A minibinder series against a RelE/ParE family toxin

Target sequence: MALFTIEVEPEVRDWLRTLPPREFGVVDVHVGNLAEQSHLLRMPLARPLREGVQELRFTLPPRQVRITYYFAGDTRIVLLTTFCKTRQNERDQVNRAIEVKRICEQSHQPAAHDFSRKG

Starting binder sequence: SDEEIELLVIFFQNVVYAQGKGKGVPISKKNMDEFKKKLRKLIKEAKRKLSQKKFGEFLMRLIKEVLKIRKTNDKDYLNAVLAAAKKIIKELQ

Structure prediction before any mutation:
């Protein structure tokens, strides 16, 4: 049973809609494990960053995918941004995720879209 | 390892802080820093005393306690989380 409810910012929602079903299935497994926190013991899959932002890490070959997120109080996790890791883009991506988090906190609204392909 | 322990301390810091904020119990930096020091010691103790399977169970039970505990101020909340951690370690040994 899931411990957290997953909410999705528009960037992540739009990205999810671009994925073929097989790749969405992989993301669904990783996000489901995040909602249950069953991947805490597999530390390379989730890593704390700055200002409460964390990142979920996995591969959609050949891409090394990152999804940033934060705990939004009570039992909510909000997926903020997504990007593919390159050698040199990490700092800018962390800063961007922090700004999206700040905007999300000011709105106090859940994301308009659930984490599903059925839509 | 010491890196894994610190990542877990930061993880619980983030969850605990978010829970306090969501429940109207803002957590001061001073009280959070003290909590982190005490939690680090408890996580080290749990990792040393418990099998790998039971250590995973300790982490999951502690998360559930963080989500469940209700207090009116940050010090009481943080102390209740630490007490829960101690209790879980004893129960799983």
């Amino acid at each position: 049973m899931a411990l957290f409810t997953i909410e999705v910012e528009p960037e992540v929602r739009d990205w999810l809609r671009t994925l073929p079903p097989r790749e969405f299935g992989v993301v669904d497994v990783h996000v489901g494990n995040l909602a249950e926190q069953s991947h805490l013991l597999r530390m390379p899959l989730a890593r704390p960053l700055r200002e409460g932002v964390q990142e979920l890490r996995f591969t959609l070959p050949p891409r090394q995918v990152r999804i940033t997120y934060y705990f939004a109080g009570d039992t909510r996790i909000v997926l903020l941004t997504t990007f593919c890791k390159t050698r040199q883009n990490e700092r800018d991506q962390v800063n961007r995720a922090i700004e999206v988090k700040r905007i999300c906190e000011q709105s106090h609204q859940p994301a308009a879209h659930d984490f599903s392909r059925k839509g | 390892s010491d890196e894994e322990i610190e990542l877990l301390v930061i993880f619980f810091q983030n969850v605990v802080y978010a829970q306090g904020k969501g429940k109207g119990v803002p957590i001061s930096k001073k009280n959070m820093d003290e909590f982190k020091k005490k939690l680090r010691k408890l996580i080290k103790e749990a990792k040393r005393k418990l099998s790998q399977k039971k250590f995973g169970e300790f982490l999951m039970r502690l998360i559930k306690e963080v989500l469940k505990i209700r207090k009116t101020n940050d010090k009481d909340y943080l102390n209740a989380v630490l007490a829960a951690a101690k209790k879980i370690i004893k129960e799983l040994q």

The target was a RelE/ParE family toxin from a type II toxin-antitoxin system of Actinomycetes. The 93-residue binder met it with two helices. Helix 1 ran across the target's strand residues Pro48 and Phe71 toward the acidic Asp74 and Glu105, while helix 3 covered target Gln37, Leu40 and Leu41 and reached the loop residues Leu3, Phe4 and Thr75. All structures and binding outcomes here were computed by a prediction model, not measured.

Together, A18I and F55V in the binder were predicted to weaken binding greatly. Binder Ala18 had rested against target Phe71, and binder Phe55 had only grazed target Leu41. The variant could not be placed reliably on the target. A branched isoleucine may have crowded Phe71, though neither change was tested alone.

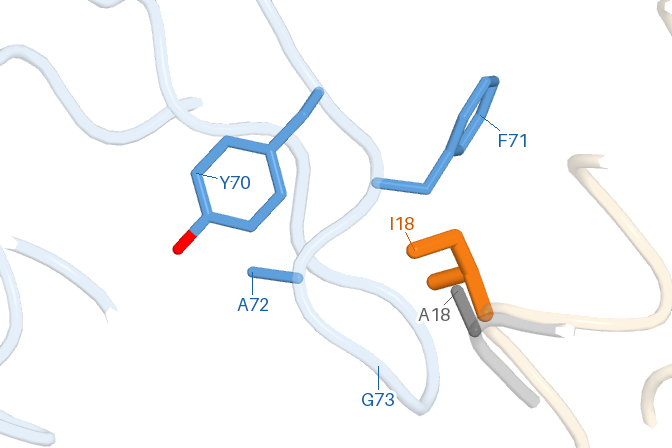
A18I overlaid on the earlier pose, with the old side chain gray, the new one orange and target Tyr70 to Gly73 blue. In every panel, a dashed line is a polar contact in that particular model; the description keeps to bonds found in a majority of the models.

Versus the running best, still the starting design, the F11D and A18G variant was probably a much weaker binder. Binder Phe11 had lain against target Gln37, Leu40 and Phe71, and no dependable complex emerged after the changes. Burying a charged aspartate in that largely nonpolar patch was a plausible cost.

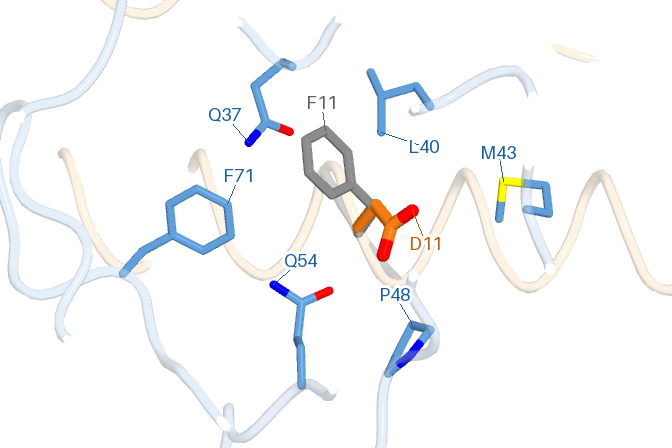
F11D overlaid on the earlier pose, near target Gln37, Leu40 and Phe71.

L59Y was a probable large impairment. Binder Leu59, on helix 3, had made a hydrophobic contact with target Leu41, and with tyrosine there the binding mode was uncertain. The longer, rigid ring and its hydroxyl may not have fitted the space.

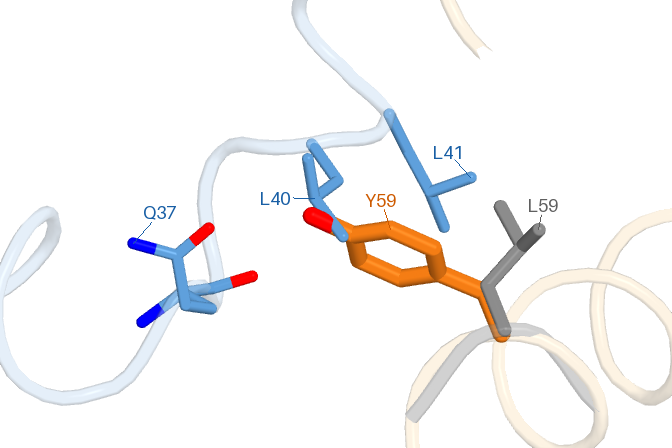
L59Y overlaid on the earlier pose, near target Gln37, Leu40 and Leu41.

The complex bearing L67S was predicted to be looser than with the running best. Binder Leu67 had sat against target Phe4 and Thr75. The variant's placement was unreliable, but a small, polar serine would presumably have left much of that surface uncovered.

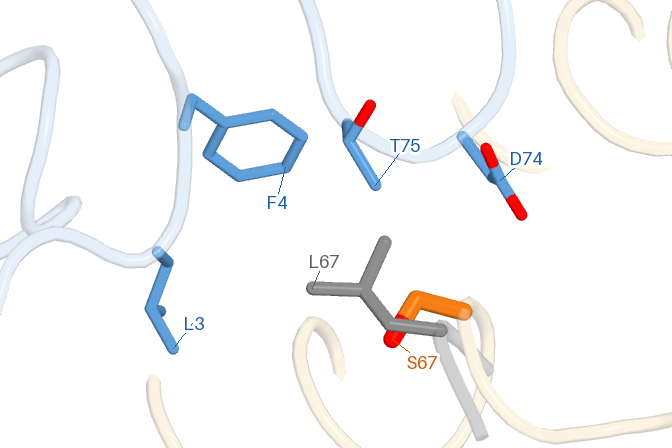
L67S beside target Leu3, Phe4, Asp74 and Thr75.

The helix 1 changes L7E and F11Y sharply weakened predicted binding. Binder Leu7 had leaned on target Pro48, and binder Phe11 on the patch around target Phe71. No clear docking remained. Either the new charge or a hydroxyl pushed against nonpolar surface could have been responsible.

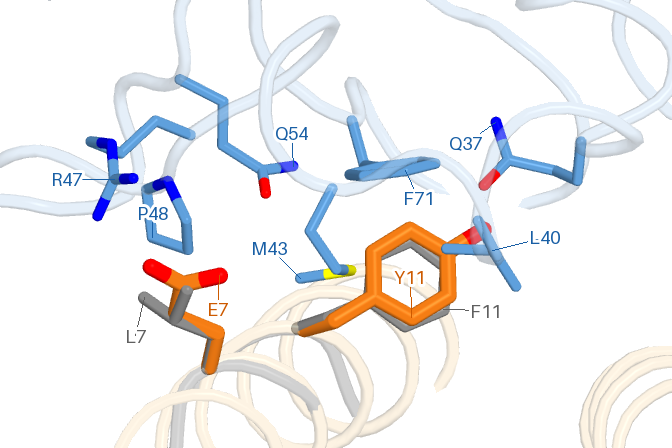
F11Y and L7E overlaid on the earlier pose, near target Leu40, Pro48 and Phe71.

Against the running best, the F11M and G56Q variant was predicted to be the stronger binder. Binder Met11 kept the contacts with target Leu40 and Phe71 but not Gln37, and binder Gln56 settled against target Leu41, which glycine had hardly reached. Elsewhere, binder Gln19 stopped packing against target Asp74. A flexible methionine and fuller cover of Leu41 may each have helped. Both changes were carried forward.

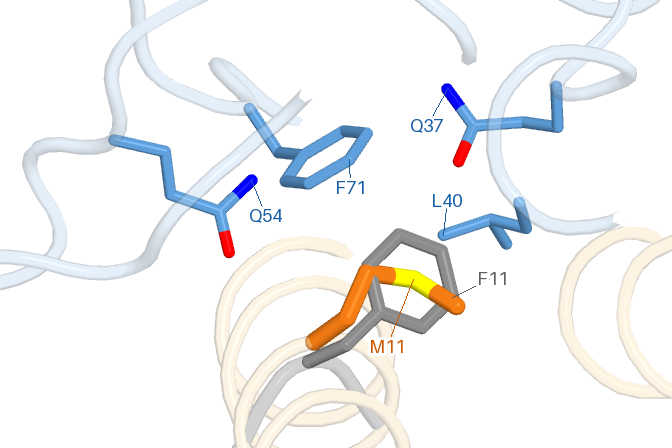
F11M among target Gln37, Leu40, Gln54 and Phe71.

M11L with K64I was a probable severe impairment. Binder Met11 had touched target Leu40 and Phe71, and binder Lys64 had lain along target Leu3, whereas the variant found no convincing position. Both changes replaced a long, flexible chain with a branched one, suggesting that hydrophobicity alone was not enough.

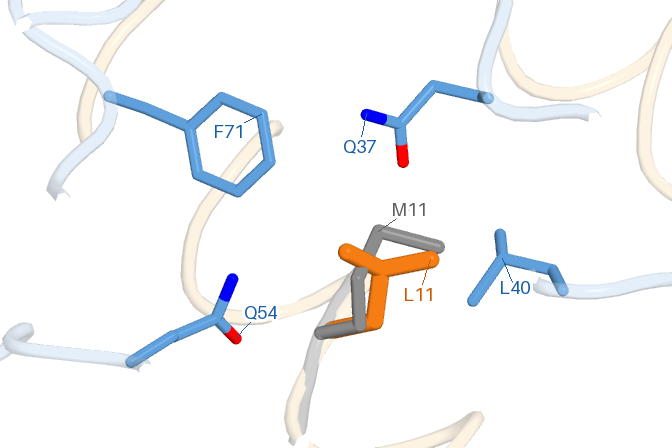
M11L overlaid on the earlier pose, near target Leu40 and Phe71.

With N14M and L67V, the modelled complex was likely far looser than with the running best. Binder Asn14 had hydrogen-bonded to target Gln54 and touched Phe71, while binder Leu67 had covered target Phe4 and Thr75. The new arrangement was uncertain. Methionine lacks the amide for that bond and valine has less reach than leucine, so either could have hurt.

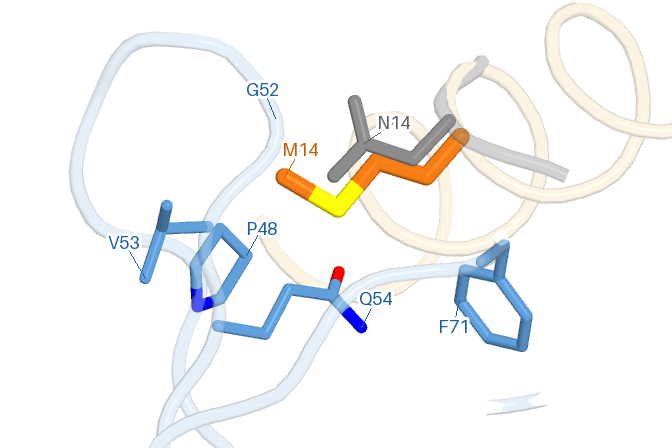
N14M overlaid on the earlier pose, near target Gly52, Gln54 and Phe71.

G22S, on the binder's helix 1, was predicted to strengthen binding. The glycine had only brushed target Asp74, but serine fitted against target Gly73 and hydrogen-bonded to both the backbone and side chain of Asp74. Binder Lys23 gained a salt bridge to that aspartate, while binder Lys21 lost its own to target Glu105. A small hydroxyl seemed well matched to this polar loop, and the change was kept.

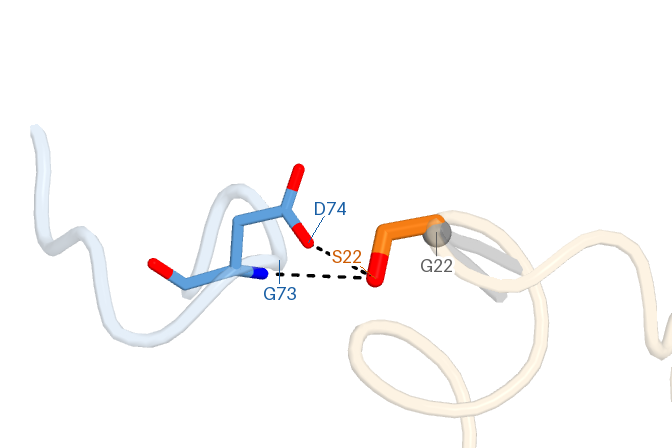
G22S beside target Gly73 and Asp74.

Compared with the running best, the Q19E variant was predicted to bind far more weakly. Binder Gln19 had by then only skimmed target Gly73, Asp74 and Thr75, and the glutamate version had no trustworthy placement. Since the two side chains are nearly the same shape, repulsion from Asp74 was a likely reason.

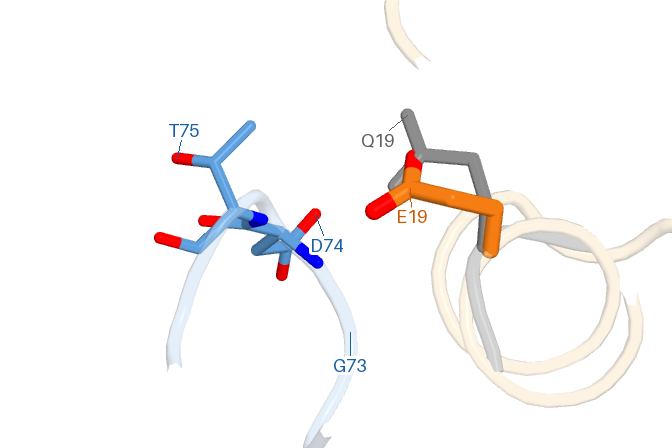
Q19E overlaid on the earlier pose, near target Gly73, Asp74 and Thr75.

L7D with A18G was a probable improvement. Binder Asp7 stayed against target Pro48, while binder Gly18 only grazed target Phe71, Ala72 and Gly73. Binder Asn14 now reached target Gly52, binder Gln19 bonded to the backbone of target Asp74, and binder Lys21 recovered its salt bridge to target Glu105, although binder Met11 lost target Leu40. The helix may have reseated a little, through either change or both. The pair joined the running best.

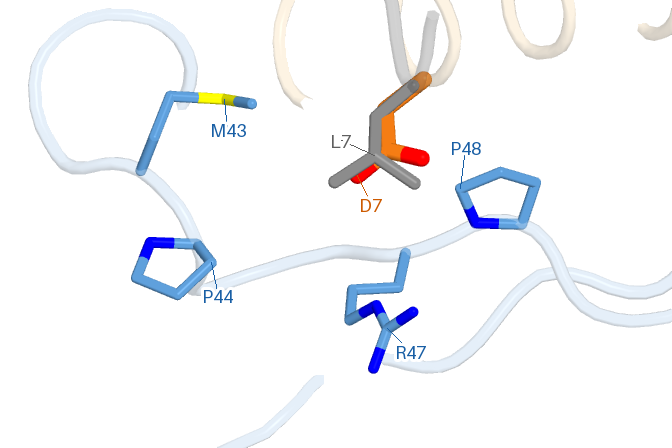
L7D beside target Met43, Pro44, Arg47 and Pro48.

The complex carrying M11Q and V15I was expected to be much looser than with the running best. Binder Met11 and Val15 had both pressed on target Phe71, and the variant gave no reliable structure of the complex. A polar amide, extra bulk beside the ring, or both may have spoiled the fit.

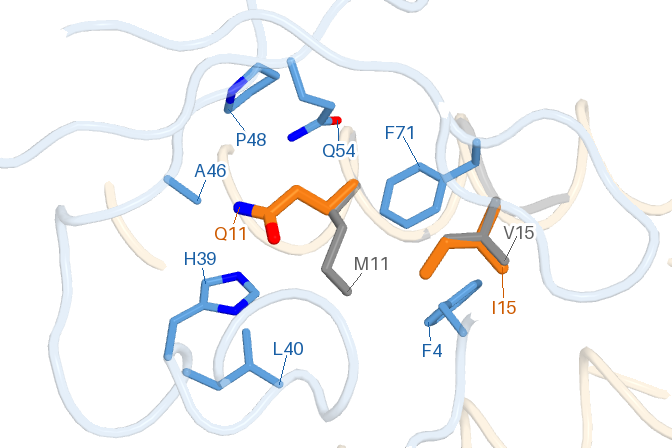
M11Q and V15I overlaid on the earlier pose, near target Phe4, Leu40 and Phe71.

The conservative pair I10L and S22T greatly weakened computed binding. Binder Leu10 met target Pro48 as isoleucine had. Binder Thr22, however, hydrogen-bonded to target Glu105, giving up serine's hold on target Gly73 and the Asp74 backbone. That pointed to threonine's added methyl, although I10L could not be excluded.

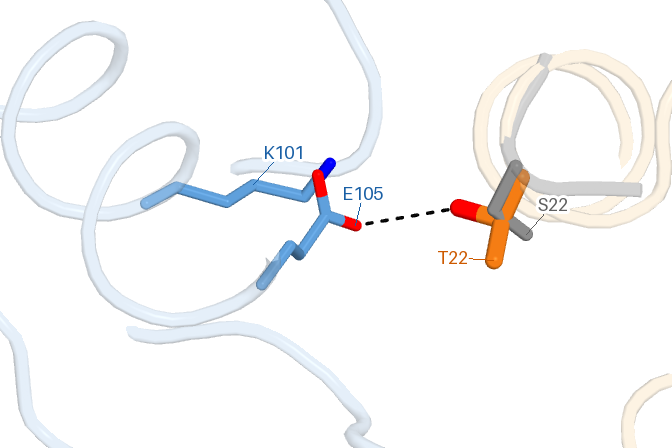
S22T near target Lys101 and Glu105, with the old binder overlaid on the new pose.

Versus the running best, the K64M variant was probably by far the weaker binder. Binder Lys64 had rested on target Leu3, but methionine made no lasting contact and the binder shifted. Its Leu8 met target Met43, and its Asn14 left target Gln54 for Pro48 and the Glu51 backbone. Binder Asp7 and Met11 came off target Pro48 and Phe71, respectively. The contacts did not explain why one change moved so much.

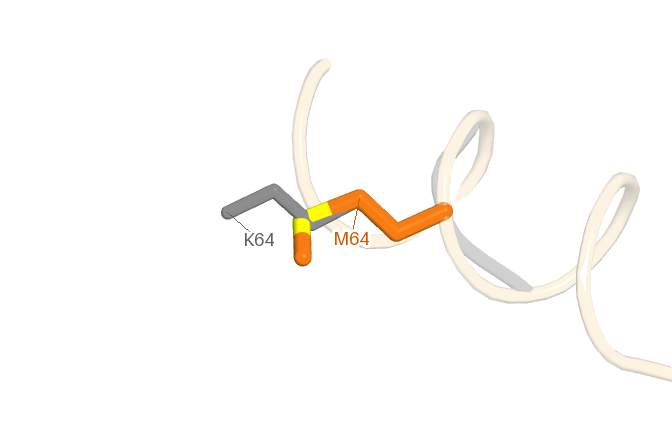
K64M with the old binder overlaid on the new pose and no target residue near enough to draw.

K64R with L67Y was a probable major impairment. Binder Lys64 and Leu67 had together covered target Leu3, Phe4 and Thr75, and their replacements left the docking unresolved. Both new side chains were bulkier, so crowding was possible even with the positive charge preserved.

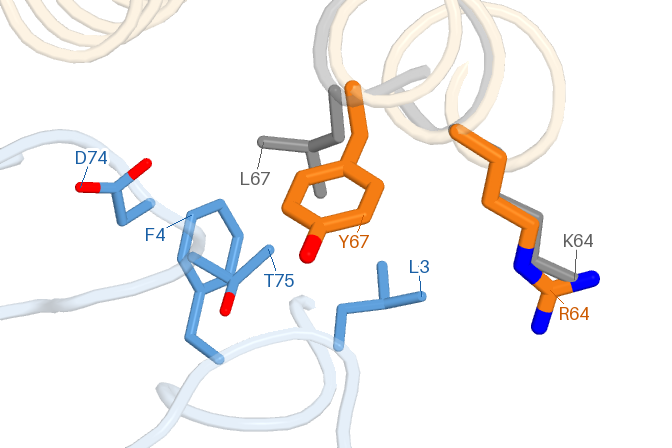
L67Y and K64R overlaid on the earlier pose, near target Leu3, Phe4 and Thr75.

The binder bearing D7V and M11E was predicted to form a far looser complex than the running best. Its Asp7 had touched target Pro48 and its Met11 target Phe71, but the variant had no settled position. As with F11D, a carboxylate facing the aromatic ring was a suspect, though again it came with a second change.

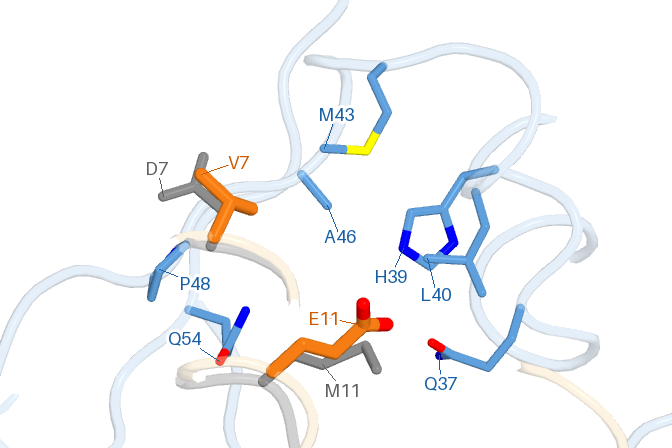
M11E and D7V overlaid on the earlier pose, near target Leu40, Met43 and Pro48.

M11W alone was predicted to weaken binding. Binder Trp11 kept methionine's contact with target Phe71, added Leu40 and Gln37, and hydrogen-bonded to the latter. Binder Leu8 and Gln19 also reached target Met43 and Gly73, respectively. These gains did not account for the decline; perhaps the large indole fitted only with strain.

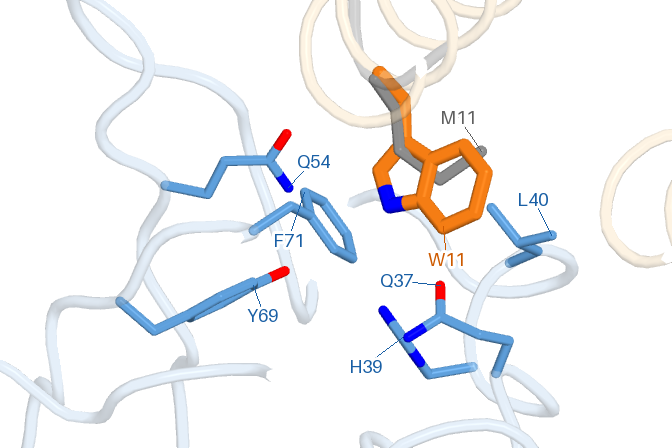
M11W among target Gln37, Leu40, Gln54 and Phe71.

Next to the running best, the D7S and M11A variant was expected to be a much weaker binder. Binder Asp7 and Met11 had contacted target Pro48 and Phe71, and shortening both left no credible binding mode. Alanine was plausibly too small to reach the ring, though the serine's share was unknown.

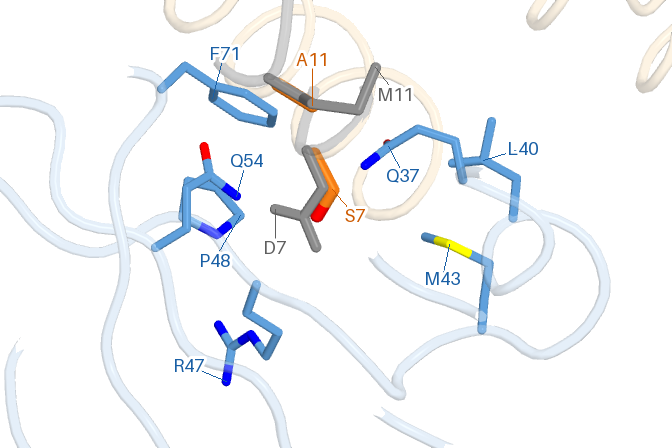
M11A and D7S overlaid on the earlier pose, near target Leu40, Pro48 and Phe71.

G18F with K23Q was a probable large impairment. Where glycine had scarcely touched, binder Phe18 pressed against target Tyr70, Phe71 and Lys101. Binder position 23 had no persistent contact before or after. Binder Asp7 gained a salt bridge to target Arg47 and binder Leu8 met target Met43, but binder Lys21 lost target Glu105. The ring may have wedged helix 1 out of its preferred seat.

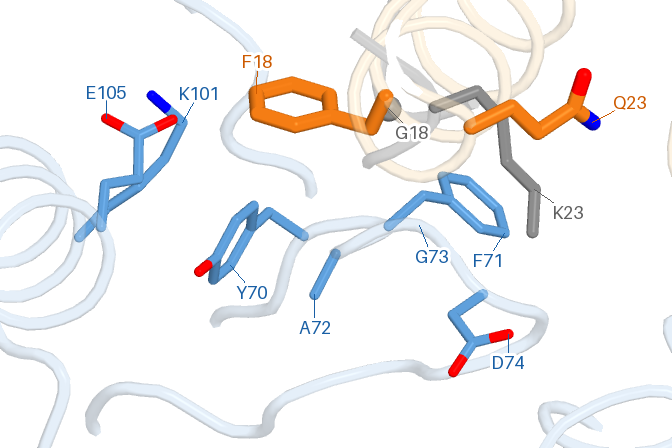
G18F and K23Q near target Tyr70, Phe71, Asp74, Lys101 and Glu105.

The best design overall carried L7D, F11M, A18G, G22S and G56Q, and was predicted to bind far better than the start.

Its sequence: SDEEIEDLVIMFQNVVYGQGKSKGVPISKKNMDEFKKKLRKLIKEAKRKLSQKKFQEFLMRLIKEVLKIRKTNDKDYLNAVLAAAKKIIKELQ

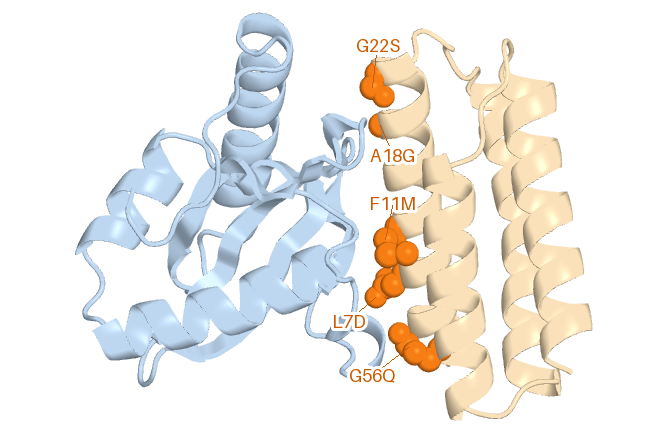
The whole final complex, with the target pale blue, the binder pale orange and side chains that differ from the start as orange spheres.

The predictions favored a helix 1 fitted closely around target Phe71, with the binder's flexible, nonpolar Met11 and compact Val15 on the ring and a very small residue at position 18. Binder Asp7 and Ile10 lay against target Pro48, so position 7 did not have to be hydrophobic. Polar groups completed this face: binder Asn14 bonded to target Gln54, the binder's neutral Gln19 and small Ser22 to the backbone of target Asp74, and binder Lys21 to target Glu105. On helix 3, the favored design set Gln56 on target Leu41, Met60 and Ile63 on target Gln37, and Lys64 and Leu67 across target Leu3, Phe4 and Thr75.

In single changes to the binder, the predictions disfavored an acid at 19, tryptophan at 11, tyrosine at 59, methionine at 64 and serine at 67. Paired changes argued less firmly against bulk at 18, threonine at 22, and polar, charged or tiny residues at 11. Added contacts did not ensure better predicted binding, and the favored side chains were generally those that seemed to cover the target's nonpolar patches without crowding them.